# Shaping a nanobody against the lymphocyte antigen 75 lectin domain

The target is a C-type lectin domain of human lymphocyte antigen 75. Its site consists mostly of loops, with a helix at the edge.

Target sequence: NDASSDKMCPPDEGWKRHGETCYKIYEDEVPFGTNCNLTITSRFEQEYLNDLMKKYDKSLRKYFWTGLRDVDSCGEYNWATVGGRRRAVTFSNWNFLEPASPGGCVAMSTGKSVGKWEVKDCRSFKALSICKK

Starting nanobody: QVQLVESGGGLVQAGGSLRLSCAASGFTYDALYMGWYRQAPGKQRELVAAIFTDGSTKYGDSVKGRFTISRGNAKNTVYLQMNSLSVEDTAVYYCARAVDLGGDPPYPVRRMYWGQGTQVTVSS

Folding the sequences together gives this model.
Amino acid sequence: NDASSDKMCPPDEGWKRHGETCYKIYEDEVPFGTNCNLTITSRFEQEYLNDLMKKYDKSLRKYFWTGLRDVDSCGEYNWATVGGRRRAVTFSNWNFLEPASPGGCVAMSTGKSVGKWEVKDCRSFKALSICKK
Amino acid sequence: QVQLVESGGGLVQAGGSLRLSCAASGFTYDALYMGWYRQAPGKQRELVAAIFTDGSTKYGDSVKGRFTISRGNAKNTVYLQMNSLSVEDTAVYYCARAVDLGGDPPYPVRRMYWGQGTQVTVSS
């Protein structure tokens, strides 16, 4: 079990296993989509990510990118996946009164509302990344 | 086809007042809330005021006490009364309608619909 988990989610490369999925925080603050496009498909996945972010960001001032964006500026947000495919949202965790604009990219806060989704400018806003495999 | 149409924008002197209207049509479901956001050149769009189904309201900090949001009798029209206007209120004002498209409770998929915007310009 331990050897199989390490092969799946190598801890020396920064991966943490949660169920059948591995997660890794990238410490650089980058524009949307630079390291990966994180999809979040359930409340349980969101709750795990909230815990992961709280343990990492003790300052409570950082943001973490999701892979969610409004490509066509029509007010509809979809998951941007590897290869440019888009997937419909089946779970959402919008912060109060979000999304606050069309055409943006979505990051998660670590403040009082850890993990809540907020729209940010895709190019000028910089945030951390959480990737999964 | 759904539509949000803003009206009432224009040029006004500082200290003056304007009343914005937004009429919603084509929606088959009730709004979670309707409201007004604004965007000045080079700035991010920001909340001005929102009114929820139960009649409660929220305001952006910079407009509290000066702006009032209200709803028409038919619930498909919202108004923004803007008093004591200053140059800092110059922006395009957008009507917004938030709807619940379904999904797993208590995490419904929320979508925001936006109007085309109405320009408010406050001159000194």

All structures and binding outcomes here come from computation, not measurement. Numbering runs sequentially along each chain, without an antibody scheme. Each design is compared with the parent sequence, the best so far, and its changes carry forward only where stated.

## The patch around target Phe96 and Leu97

When introduced into the nanobody's CDR1, Tyr33→Phe has essentially no predicted effect on binding. Either ring rests against target Leu97, which suggests that the hydroxyl adds little to this nonpolar contact. The parent sequence keeps tyrosine.

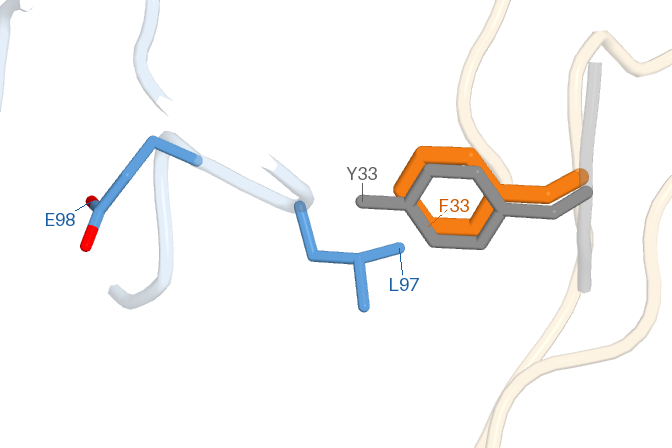
Tyr33→Phe, with the old side chain in gray, the new one in orange, and target Leu97 and Glu98 in blue. The close-ups each come from a single predicted structure, whose polar contacts are dashed; some don't hold up in repeat predictions, and the text doesn't count them.

The Tyr33→Phe + Lys58→Tyr + Arg110→Tyr variant is expected to bind better, and becomes the parent sequence. Phe33 stays on target Leu97. In CDR2, Lys58 touches only target Phe96, whereas Tyr58 also reaches Leu97, plausibly covering this hydrophobic pair better.

In CDR3, Tyr110 preserves arginine's contact with target Trp94 and its hydrogen bond to the Glu98 backbone, but gives up the one to Asn95. Nearby, binder Val109 gains contact with target Phe91, and binder Arg111 forms a salt bridge with target Glu76. No single change can be credited.

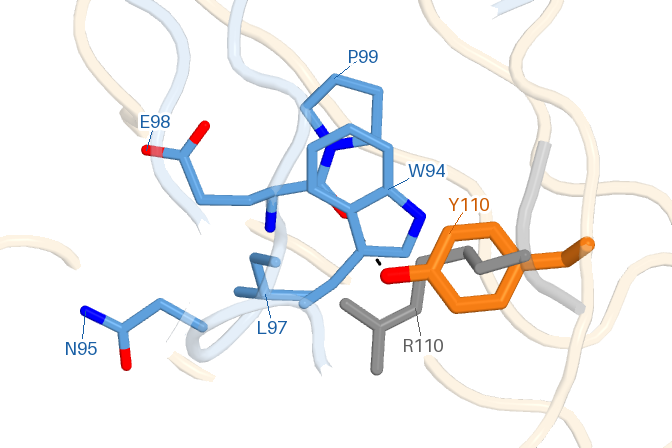
Arg110→Tyr among target Trp94, Asn95 and Glu98.

## CDR3 between target Arg43 and Phe91

For Ala31→Leu + Pro106→Asp + Val109→Leu, the prediction is a large loss of affinity. Position 31 in CDR1 makes no lasting contact either way. In CDR3, Leu109 loses valine's contact with target Phe91 and only grazes Val89 and Ser92, while binder Arg111 loses its hydrogen bond to the target Cys74 backbone. Binder Asp106 and Asp104 gain salt bridges to target Arg43, but these apparently do not compensate.

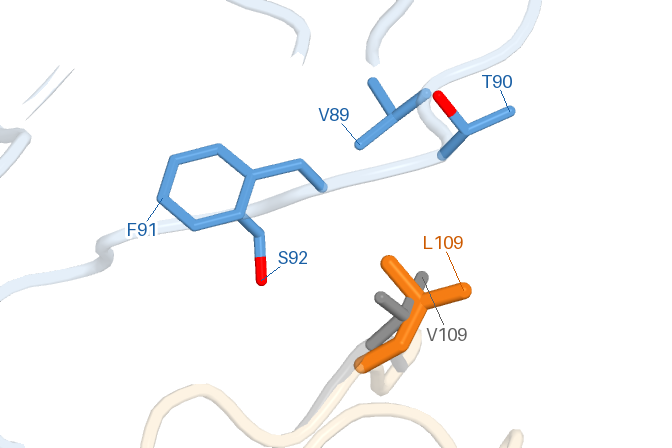
Val109→Leu beside target Val89, Phe91 and Ser92.

With Thr53→Asp + Pro106→Glu + Val109→Ile in place, predicted binding falls. Position 53 in CDR2 remains without a stable partner. Glu106 pairs with target Arg43, where proline has no regular contact, and Ile109 shifts from target Phe91 to Val89 and Thr90. The larger side chain may fit less well than valine, or removing proline may be the cost.

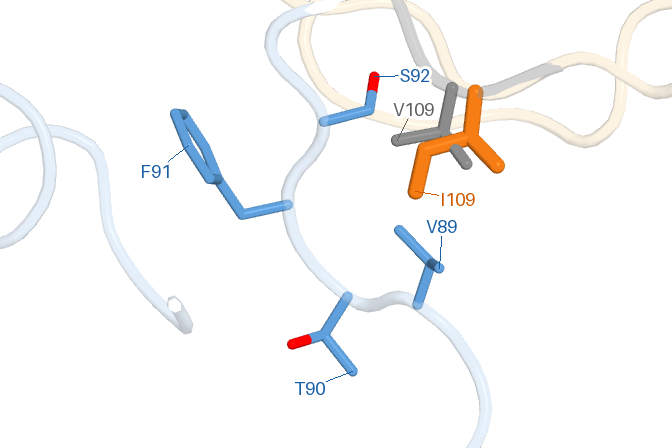
Val109→Ile beside target Val89, Thr90 and Phe91.

The computed effect of Pro106→Leu alone is strongly detrimental. Neither residue consistently touches the target, yet binder Val109 leaves target Phe91 and binder Arg111 loses its bond to target Cys74. New contacts, including binder Asp104 with target Arg43, bring no rescue. Proline restricts the backbone, so it may hold CDR3 in shape, an inference that also fits the designs with aspartate and glutamate here.

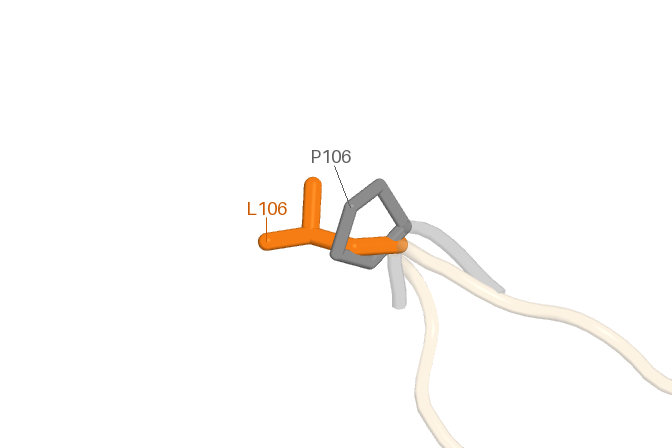
Pro106→Leu, with no target residue near enough to draw.

## Target Glu76 and the aromatic contacts

Introducing Arg111→Ser into CDR3 is predicted to impair binding. Arginine hydrogen-bonds to the target Cys74 backbone and lies along Glu76, pairing with its negative charge. Serine keeps none of this, probably because it lacks both reach and charge.

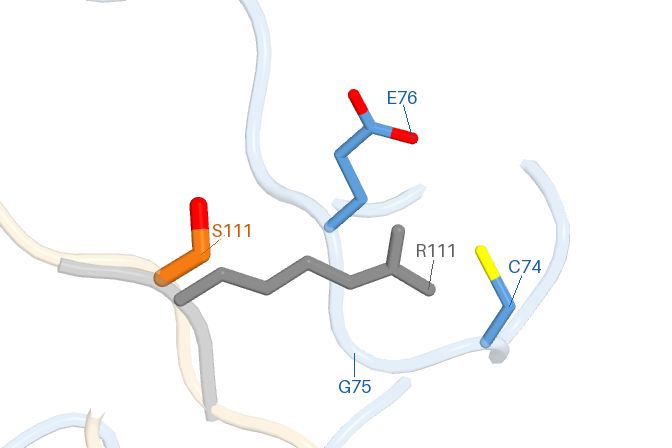
Arg111→Ser opposite target Cys74, Gly75 and Glu76.

The Tyr58→Leu + Tyr107→Trp + Tyr110→Leu variant is expected to be far less able to bind. In the parent sequence, Tyr58 covers target Phe96 and Leu97, Tyr107 in CDR3 lies against target Arg43 and Phe91, and Tyr110 engages target Trp94 and Glu98. The altered nanobody cannot be placed reliably on the target, so there are no new contacts to show which change is responsible.

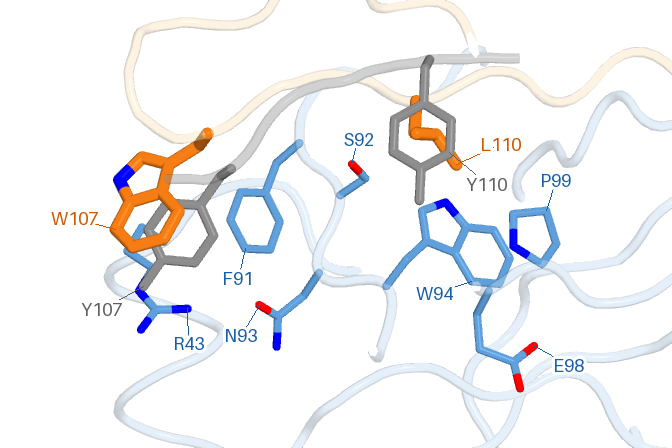
Tyr110→Leu and Tyr107→Trp with target Arg43, Phe91, Trp94 and Glu98.

For Phe52→Tyr + Val109→Ile + Arg111→Trp, the predicted outcome is a steep loss of affinity. Tyr52 in CDR2 retains phenylalanine's contacts with target Phe96 and Leu97. Ile109 trades target Phe91 for Thr90. Trp111 still lies against target Glu76, but without the salt bridge or the Cys74 hydrogen bond. Those losses may outweigh new hydrogen bonds from binder Met112 and Tyr113 to target Gly75 and Glu76, respectively.

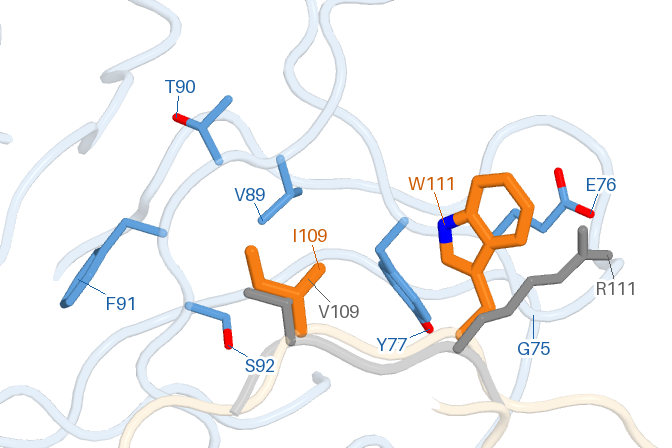
Val109→Ile and Arg111→Trp with target Glu76, Thr90 and Phe91.

## The periphery and target Pro99

With Asp100→Leu in CDR3, predicted binding rises, and the change joins the parent sequence. Neither side chain makes a lasting target contact, so the interface does not explain the gain. An effect on the loop's own conformation is possible.

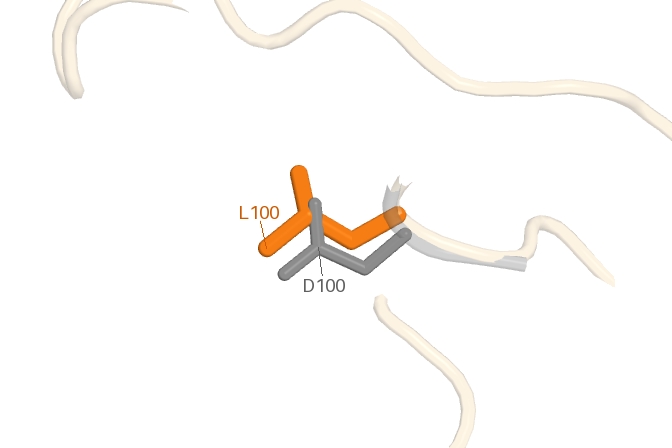
Asp100→Leu, with no target residue within drawing range.

The modelled effect of Tyr29→Phe + Thr53→Ser + Met112→Val is favorable, and all three carry forward. Positions 29 in CDR1 and 53 in CDR2 have no stable target partner before or after. In CDR3, Val112 touches target Pro99 as methionine does, and binder Tyr107 gains contact with target Asn93. Valine may supply the nonpolar contact with less flexibility to lose, although its contribution is not isolated.

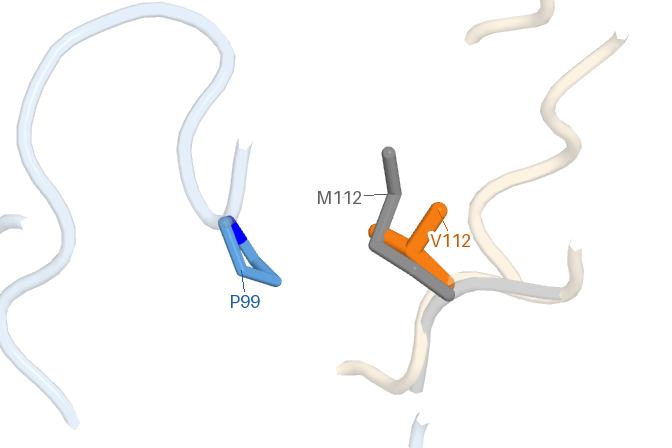
Met112→Val next to target Pro99.

## CDR3 along target Val89 to Pro99

When introduced together, Tyr107→His + Val109→His + Arg111→Thr are predicted to impair binding severely. His107 keeps target Arg43 and Phe91 and hydrogen-bonds to Asn93. His109 bonds to the target Val89 backbone but loses Phe91. Thr111 merely brushes target Gly75, giving up arginine's hold on Cys74 and Glu76. New hydrogen bonds must repay the cost of displacing water, and these seem not to offset the lost contacts.

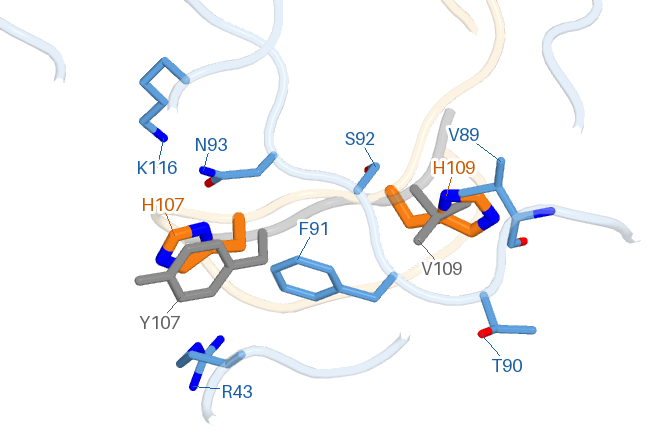
Tyr107→His and Val109→His with target Arg43, Val89, Phe91 and Asn93.

The Pro106→Asp + Tyr110→Arg + Val112→Met variant is expected to bind much more weakly. It replaces the ring against target Trp94, the valine against target Pro99 and the proline suspected of shaping CDR3. No trustworthy bound arrangement emerges to explain the result. Arg110 and Met112 both occur in the starting interface, which casts suspicion on Asp106 without isolating it.

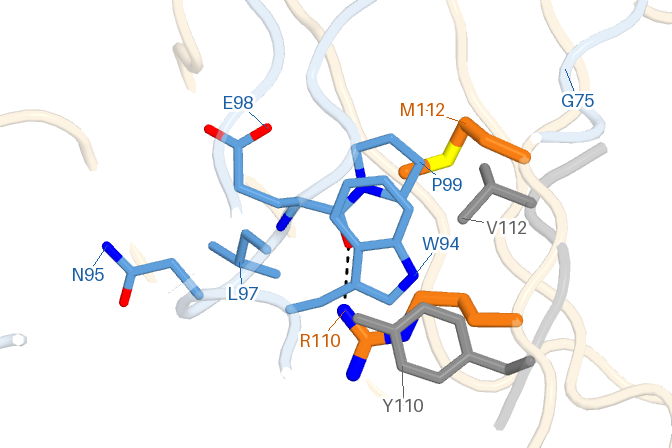
Tyr110→Arg and Val112→Met with target Trp94, Glu98 and Pro99.

## CDR1 and the rings of CDR2 and CDR3

For Ala31→Pro, the prediction is little or no change in affinity. Neither residue settles against the target from this CDR1 position. Binder Arg111 picks up a contact with target Gly75, to no evident benefit, and the parent sequence keeps alanine.

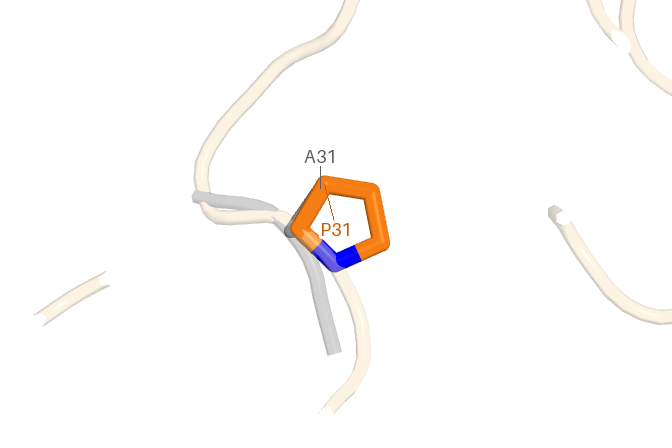
Ala31→Pro, with no target residue close enough to appear.

With Phe52→Leu + Tyr110→Ile + Arg111→Tyr in place, computed binding falls sharply. Leu52 keeps target Phe96 but loses Leu97. Ile110 keeps target Trp94 but loses the Glu98 hydrogen bond. Tyr111 still bonds to target Cys74 and touches Gly75 and Glu76, yet cannot form a salt bridge. Binder Tyr107 and Val109 also lose contacts, suggesting that the disturbance spreads along CDR3.

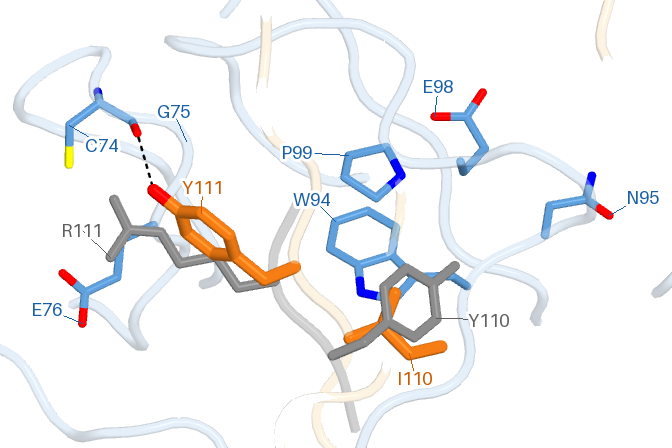
Arg111→Tyr and Tyr110→Ile with target Cys74, Glu76, Trp94 and Glu98.

The predicted effect of Tyr107→Ser is detrimental. Serine still touches target Phe91 and adds a hydrogen bond to the Ser92 backbone, but no longer reaches Arg43 or Asn93. Although binder Pro106 now meets target Arg43, that probably cannot replace the broad surface of a ring.

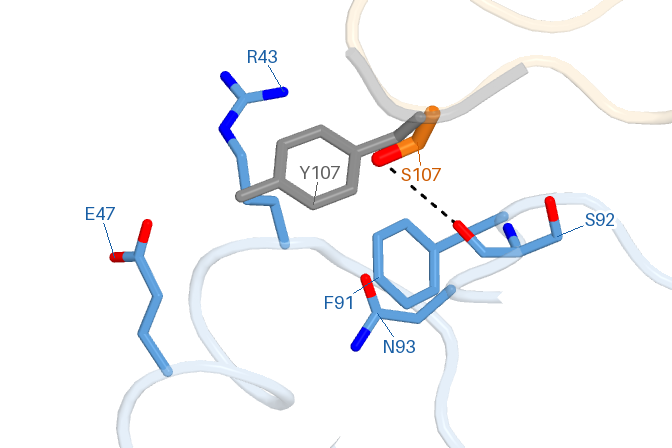
Tyr107→Ser among target Arg43, Phe91, Ser92 and Asn93.

## The whole interface

The best design carries Tyr29→Phe + Tyr33→Phe + Thr53→Ser + Lys58→Tyr + Asp100→Leu + Arg110→Tyr + Met112→Val. It is predicted to bind far better than the starting nanobody, and its interface is modelled with confidence.

Final sequence: QVQLVESGGGLVQAGGSLRLSCAASGFTFDALFMGWYRQAPGKQRELVAAIFSDGSTYYGDSVKGRFTISRGNAKNTVYLQMNSLSVEDTAVYYCARAVLLGGDPPYPVYRVYWGQGTQVTVSS

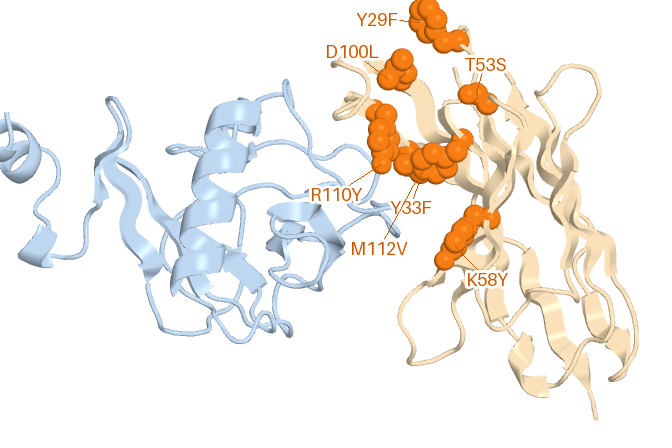
The final complex, with the target in pale blue, the binder in pale orange, and side chains that differ from the start as orange spheres.

The predictions favor hydrophobic cover over target Phe96 and Leu97, supplied by binder Phe33, Phe52 and Tyr58 with Leu47 and Ala50. Framework Tyr37, Arg45 and Trp114, never varied, extend the interface over target Ala100 to Pro102.

In CDR3, they favor tyrosine at 107 against target Arg43 and Phe91, compact valine at 109 against Phe91, tyrosine at 110 against Trp94, and valine at 112 against Pro99. The last three preferences rest on combined changes. Position 111 does best with arginine, whose length and charge suit target Cys74 and Glu76. Away from direct contact, proline is preferred at binder position 106, and leucine over aspartate at 100.

The predictions argue against replacing binder Pro106 or Arg111, enlarging Val109, or swapping the contacting rings for nonaromatic side chains, even when the design gains a salt bridge or hydrogen bond in return.